# Mutating a nanobody against a plasmid stabilization system protein

The target is a plasmid stabilization system protein from Alphaproteobacteria.

Target sequence: MKCFQVIVTPNAQENIEHAYAWLQEEDPHYAQRWLQEIRDKILELATLPKSHAIAPESTAFETDVRQLLVGRGTPWRVFFTIDDQKVYILHVRHGRQDYWRPE

Starting nanobody, numbered sequentially along its chain: QVKLQESGGGLVQPGGSLRLSCASSVPISTIHIMGWYRQAPGKQRELVAGITNNGKTDYADSVKGRFTISRDDAKNTVFLQMNSLTTEDTAVYYCNALGWSGPRFYDYWGQGTQVTVSS

Each mutation's effect is inferred from a modelled interface, so structures and outcomes alike are computed, not measured.

## Round 1: G102->T/R104->M

The CDR3 pair G102->T/R104->M is predicted to destabilize the complex severely, so the starting design remains the incumbent, the best design so far. In that design, binder G102 hydrogen-bonds through its backbone to target R39, while binder R104 lies against target Q13 and forms a salt bridge with target E17. The mutant cannot be placed reliably on the target. Methionine removes a charge and threonine restricts the backbone, and either could be responsible.

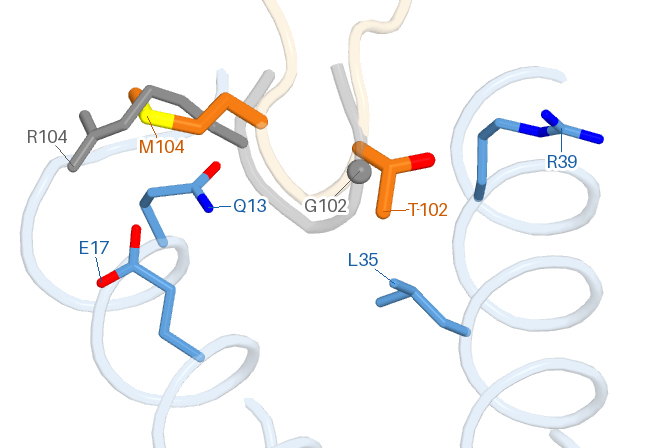
G102->T/R104->M with target Q13, E17, L35 and R39, showing old side chains in gray, new ones in orange and target residues in blue. Each close-up shows one of several predicted models, with close polar atoms joined by dashes; the discussion ignores those that don't recur across predictions.

## Round 2: F105->L

F105->L in CDR3 is predicted to weaken binding greatly and is discarded. The incumbent's F105 rests on target V6 and V8, and its backbone hydrogen-bonds to target Q13. With leucine, no dependable binding geometry emerges. Hydrophobicity alone seems insufficient here, perhaps because covering the two valines takes a broad, flat ring.

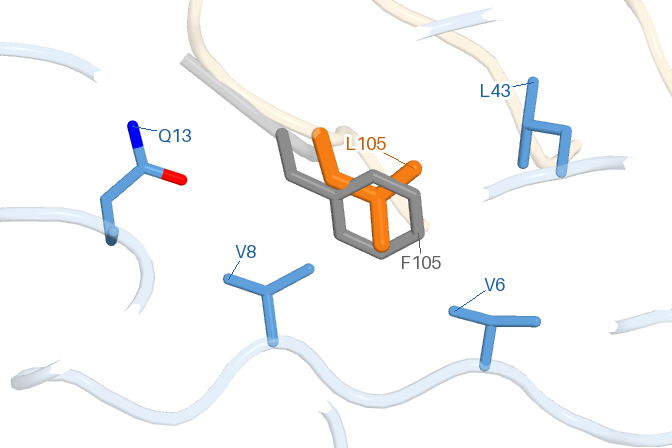
F105->L beside target V6, V8, Q13 and L43.

## Round 3: G50->Y

In CDR2, G50->Y is predicted to be neutral, and the incumbent stays. Glycine only grazes target C3, whereas tyrosine packs against it. However, binder K56 loses target M1, and binder D58 loses both its contact with target K2 and its hydrogen bond to the C3 backbone. The gain and the losses may simply cancel.

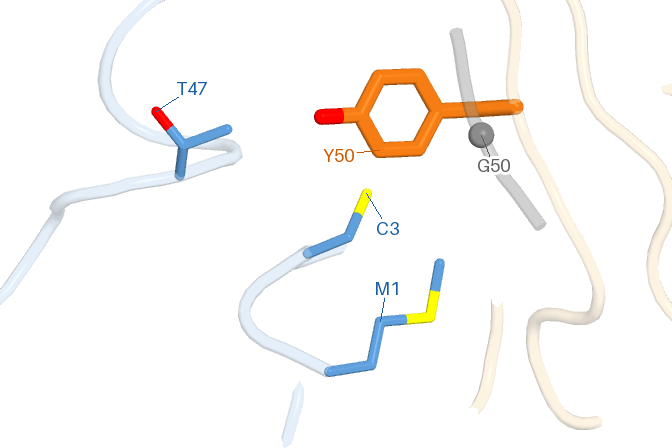
G50->Y with target M1, C3 and T47.

## Round 4: G102->W

G102->W is predicted to be strongly deleterious, so glycine stays. The incumbent's backbone at this position comes close enough to hydrogen-bond with target R39, but the mutant has no trustworthy placement. This single mutation suggests that the loop needs either glycine's small size or its unusual backbone freedom, which could also account for round 1.

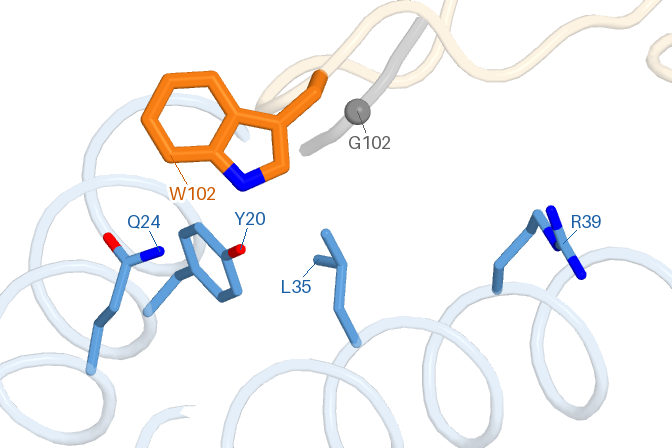
G102->W among target Y20, Q24, L35 and R39.

## Round 5: P103->V/F105->Y

Together, P103->V/F105->Y in CDR3 are predicted to strengthen binding, and this design becomes the incumbent. Both positions keep their backbone hydrogen bonds to target Q13. Valine retains proline's packing against target E17, Y20 and L35 and also reaches I16. Tyrosine still covers target V6 and V8, adding contact with L43 and a hydrogen bond to the V6 backbone. Elsewhere, binder K56 loses target M1.

Valine extends a hydrophobic patch, while tyrosine preserves the ring and supplies a hydroxyl. Either could help, but neither is tested alone.

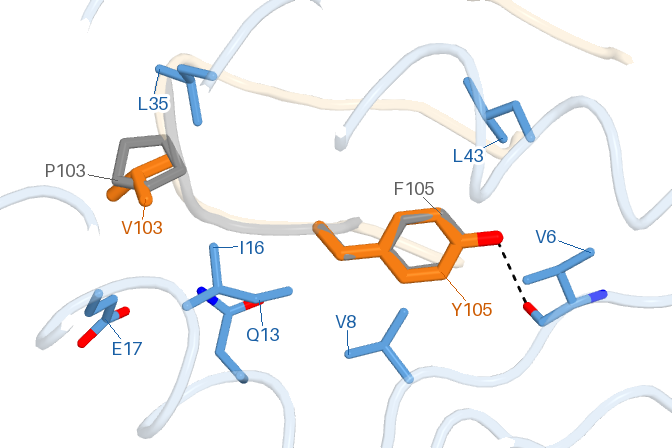
P103->V/F105->Y with target V6, V8, Q13, I16, E17, L35 and L43.

## Round 6: T30->S/H32->Q/D107->S

T30->S/H32->Q/D107->S is predicted to leave binding about unchanged and is not carried forward. In CDR1, neither residue at position 30 engages the target consistently, and glutamine at 32 leans on target L43 as histidine does. In CDR3, D107 hydrogen-bonds to target Q5, which the shorter serine only brushes. That bond appears dispensable, at least in this combination.

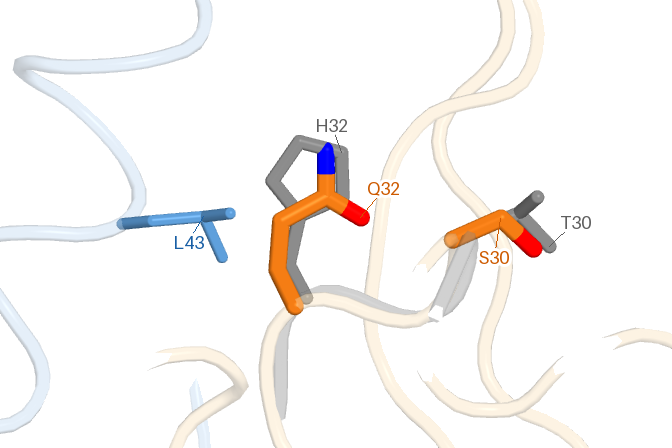
T30->S and H32->Q, with target L43.

## Round 7: V103->G/R104->L/Y105->H

A large destabilization is predicted for V103->G/R104->L/Y105->H, and the incumbent holds. Its V103 packs against target I16, E17, Y20 and L35, its R104 pairs with target E17, and its Y105 covers target V6, V8 and L43. The mutant's position on the target is uncertain. Losing a side chain at 103, a charge at 104 and some hydrophobic surface at 105 could each contribute.

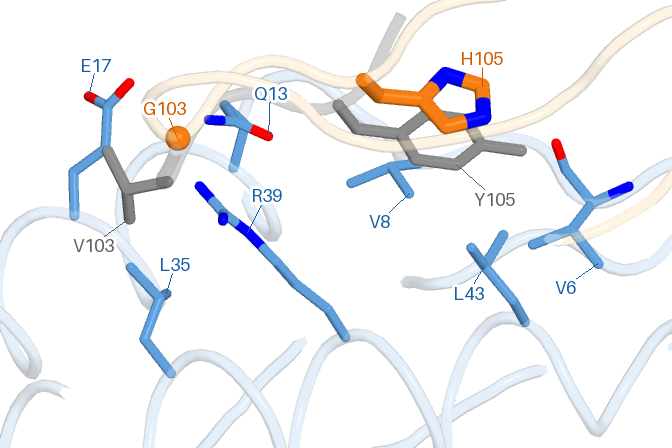
V103->G and Y105->H near target V6, V8, Q13, E17, L35, R39 and L43.

## Round 8: H32->Q

On its own, H32->Q is predicted to be neutral, so the incumbent keeps histidine. Both side chains lie against target L43. As round 6 also suggests, this contact does not seem to need the imidazole ring.

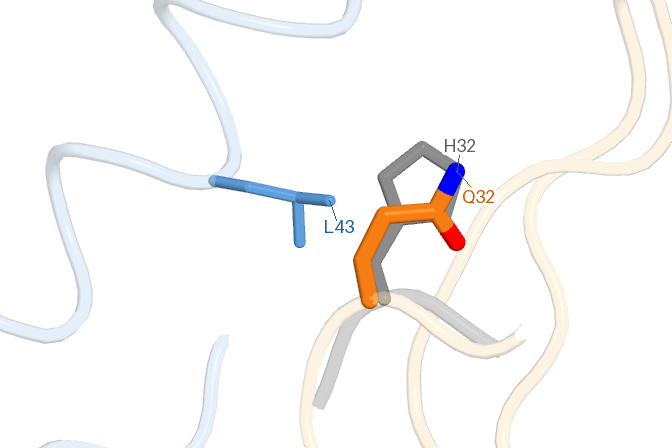
H32->Q next to target L43.

## Round 9: T30->S/Y106->L

T30->S/Y106->L is predicted to weaken binding and is dropped. Neither position has a persistent target contact before or after mutation. Farther away, framework L47 loses target C3 while binder K56 regains target M1. Direct contacts do not explain the result. Since T30->S is tolerated in round 6, Y106->L is the likelier cause, possibly through the shape of CDR3.

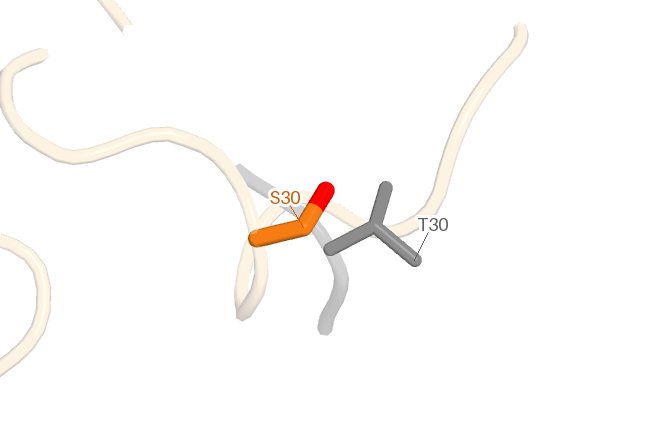
T30->S, with no target residue near enough to be drawn.

## Round 10: W100->D/G102->W/V103->T

The CDR3 mutations W100->D/G102->W/V103->T are predicted to be highly deleterious, leaving the incumbent in place. Binder W100 sits among target I16, R39, I42 and L43 and hydrogen-bonds to the R39 backbone. The backbones of binder G102 and V103 bond to target R39 and Q13, respectively.

No reliable complex emerges for the mutant. Aspartate would bring charge into a largely hydrophobic site, and threonine would add polarity where valine packs. Yet G102->W is already damaging alone in round 4, so the cost of the other two remains unknown.

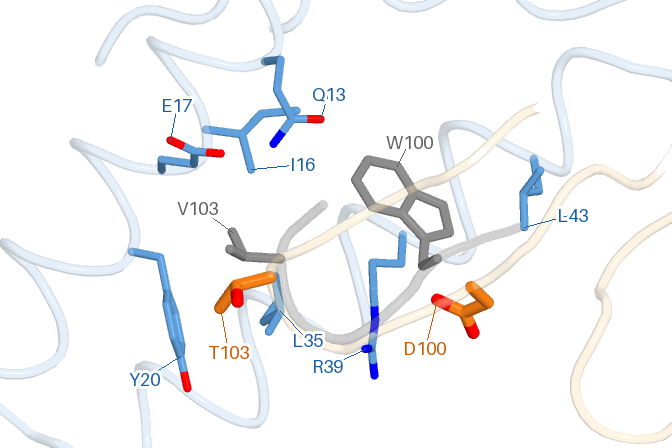
W100->D and V103->T, with the variant laid onto the earlier design's pose beside target Q13, I16, E17, Y20, L35, R39 and L43.

## Round 11: H32->Q/D58->F/L98->A

H32->Q/D58->F/L98->A is predicted to stabilize the complex, and all three mutations enter the incumbent. Binder Q32 keeps the contact with target L43. In CDR2, aspartate at 58 touches target M1 and C3, whereas phenylalanine packs against C3 alone. In CDR3, alanine at 98 gives up leucine's marginal contact with target V6. Three other binder residues gain contacts: framework Y37 with target Q5, K56 with target M1 and W100 with target V8.

A nonpolar residue may suit the target's cysteine better, and a smaller residue at 98 may let the surfaces settle closer. H32->Q is neutral alone, but the other two effects cannot be separated.

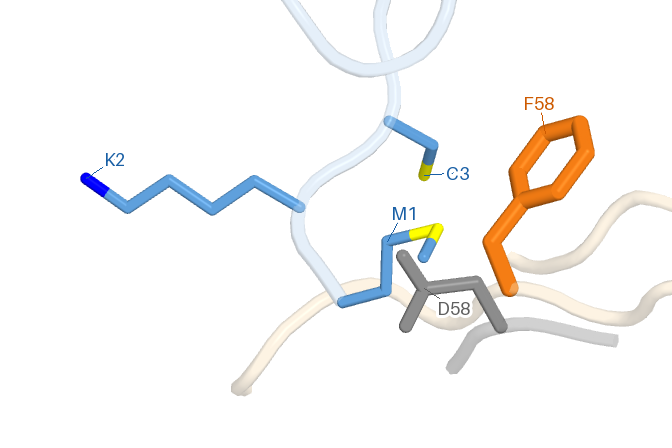
D58->F with target M1, K2 and C3.

## Round 12: R104->K/Y105->L

Binding is predicted to weaken sharply with R104->K/Y105->L, which is rejected. In the incumbent, R104 touches target Q13 and pairs with E17, while Y105 covers target V6 and V8 and hydrogen-bonds to V6 and Q13. The mutant's geometry is too uncertain to assign contacts. Lysine preserves the charge, so the lost ring is the stronger suspect, echoing round 2.

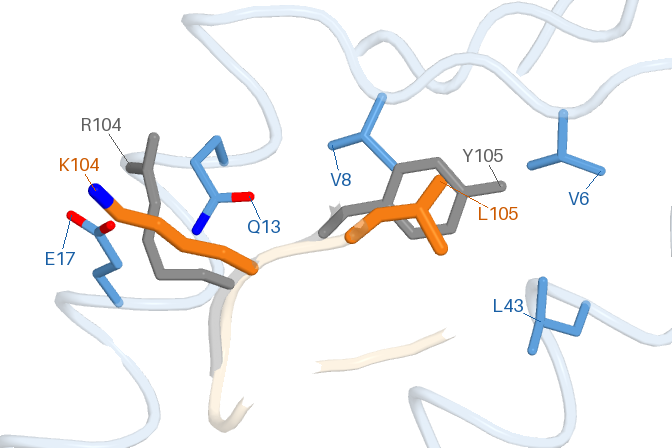
R104->K/Y105->L with target V6, V8, Q13, E17 and L43.

## Round 13: Q32->L/F58->N/R104->K

Q32->L/F58->N/R104->K is predicted to destabilize the complex greatly, and the incumbent is retained. Leucine still meets target L43, and asparagine touches target T47 as well as C3. Lysine keeps the salt bridge to target E17 and packs against that residue instead of Q13. Binder K56 loses target M1.

These modest shifts do not explain so large a drop. Polarity at 58 or the loss of arginine's broad guanidinium group may matter, but no mutation is isolated.

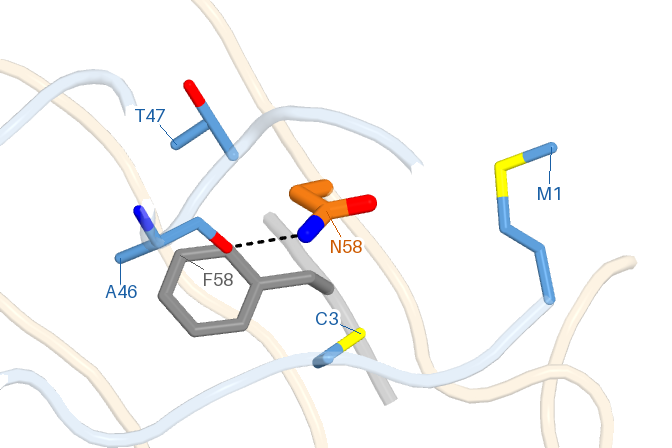
F58->N near target M1, C3, A46 and T47.

## Round 14: R104->S

R104->S is predicted to be deleterious, so arginine stays. It lies along target Q13 and forms a salt bridge with E17, whereas the short, uncharged serine scarcely reaches either. Neighboring binder V103 also loses target I16. Arginine probably contributes both a charge pair and some support for the adjacent packing.

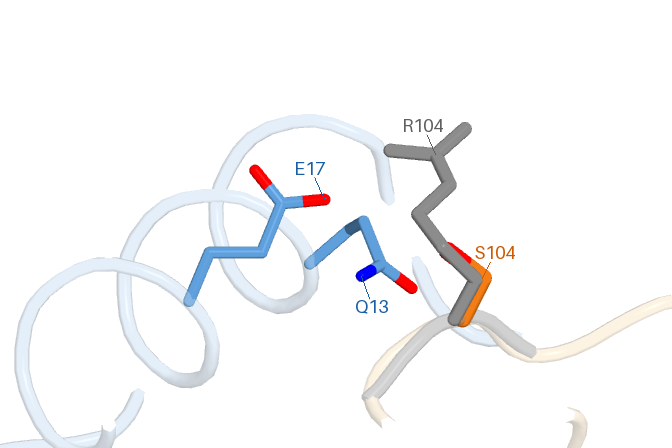
R104->S beside target Q13 and E17.

## Round 15: Y105->P

With Y105->P, the complex is predicted to be far less stable, and tyrosine is kept. Y105 packs against target V6 and V8, hydrogen-bonds to the V6 backbone and uses its own backbone to bond with target Q13. The proline variant finds no convincing fit. Proline lacks both an aromatic ring and a backbone NH, and it constrains the loop, so it could disrupt several interactions at once.

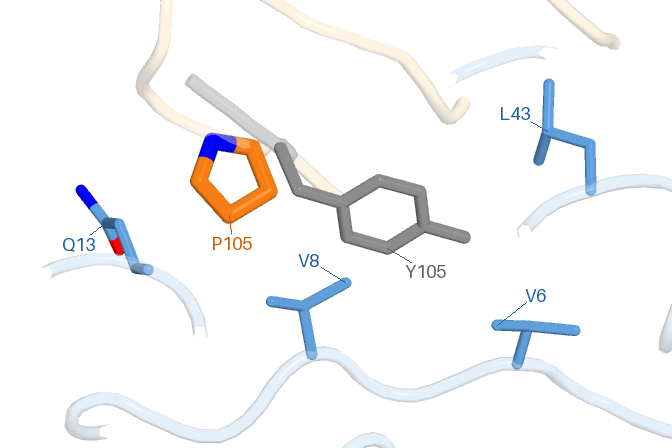
Y105->P with target V6, V8, Q13 and L43.

## Round 16: F58->M

F58->M is predicted to be beneficial and joins the incumbent. Methionine keeps phenylalanine's contact with target C3 and adds target T47. Binder Y59 gains a backbone-to-backbone hydrogen bond with target M1, and binder I33 now meets target L43, although binder R104 loses its packing against target Q13.

A flexible, nonpolar side chain may fit here better than a rigid ring. Reaching T47 is no guarantee, since asparagine also does so in round 13.

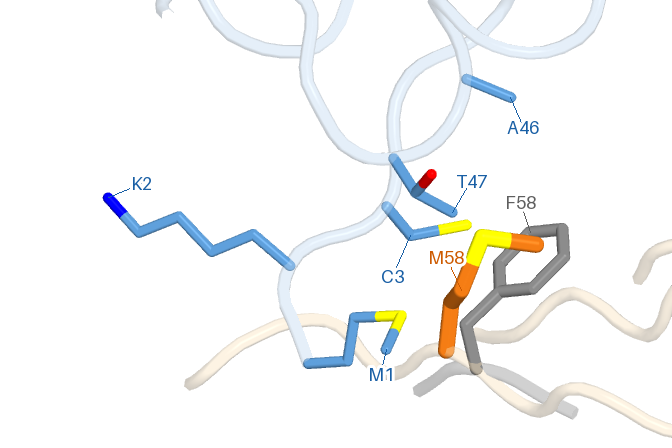
F58->M among target M1, K2, C3, A46 and T47.

## The resulting design

The round 16 design is the best overall and is predicted to bind far more strongly than the start, with a confidently modelled interface. Relative to the start, it carries H32->Q/D58->M/L98->A/P103->V/F105->Y.

Final sequence: QVKLQESGGGLVQPGGSLRLSCASSVPISTIQIMGWYRQAPGKQRELVAGITNNGKTMYADSVKGRFTISRDDAKNTVFLQMNSLTTEDTAVYYCNAAGWSGVRYYDYWGQGTQVTVSS

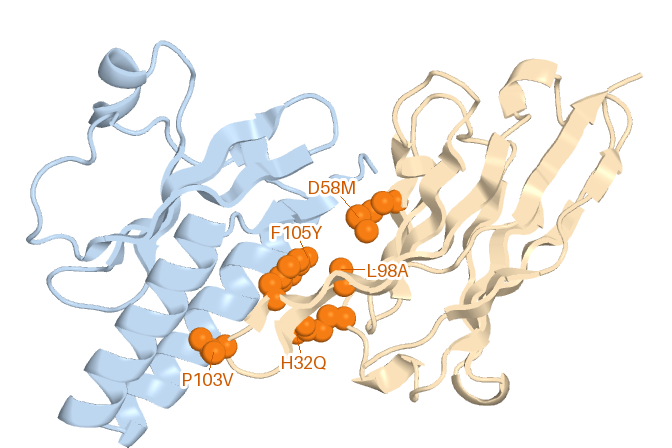
The whole final complex, with the target in pale blue, the binder in pale orange and side chains that differ from the start as orange spheres.

## What this target wants from a binder

The predictions favor an interface carried by CDR3. Binder W100 fills the site formed by target V8, I16, R39, I42 and L43, which suggests a need for a large hydrophobic residue, although it is never mutated alone. Glycine is favored at 102, next to target R39. At 103, a compact nonpolar residue such as valine suits target I16, Y20 and L35. Arginine is preferred at 104, opposite target E17, and tyrosine or phenylalanine at 105, over target V6 and V8.

In CDR2, the predictions favor methionine at 58, against target C3 and T47. In CDR1, position 32 accepts either histidine or glutamine beside target L43.

Single mutations argue against tryptophan at binder position 102, serine at 104, and leucine or proline at 105. Combined mutations suggest, less firmly, avoiding a charge at 100 and keeping binder Y106, even though it makes no lasting contact with the target.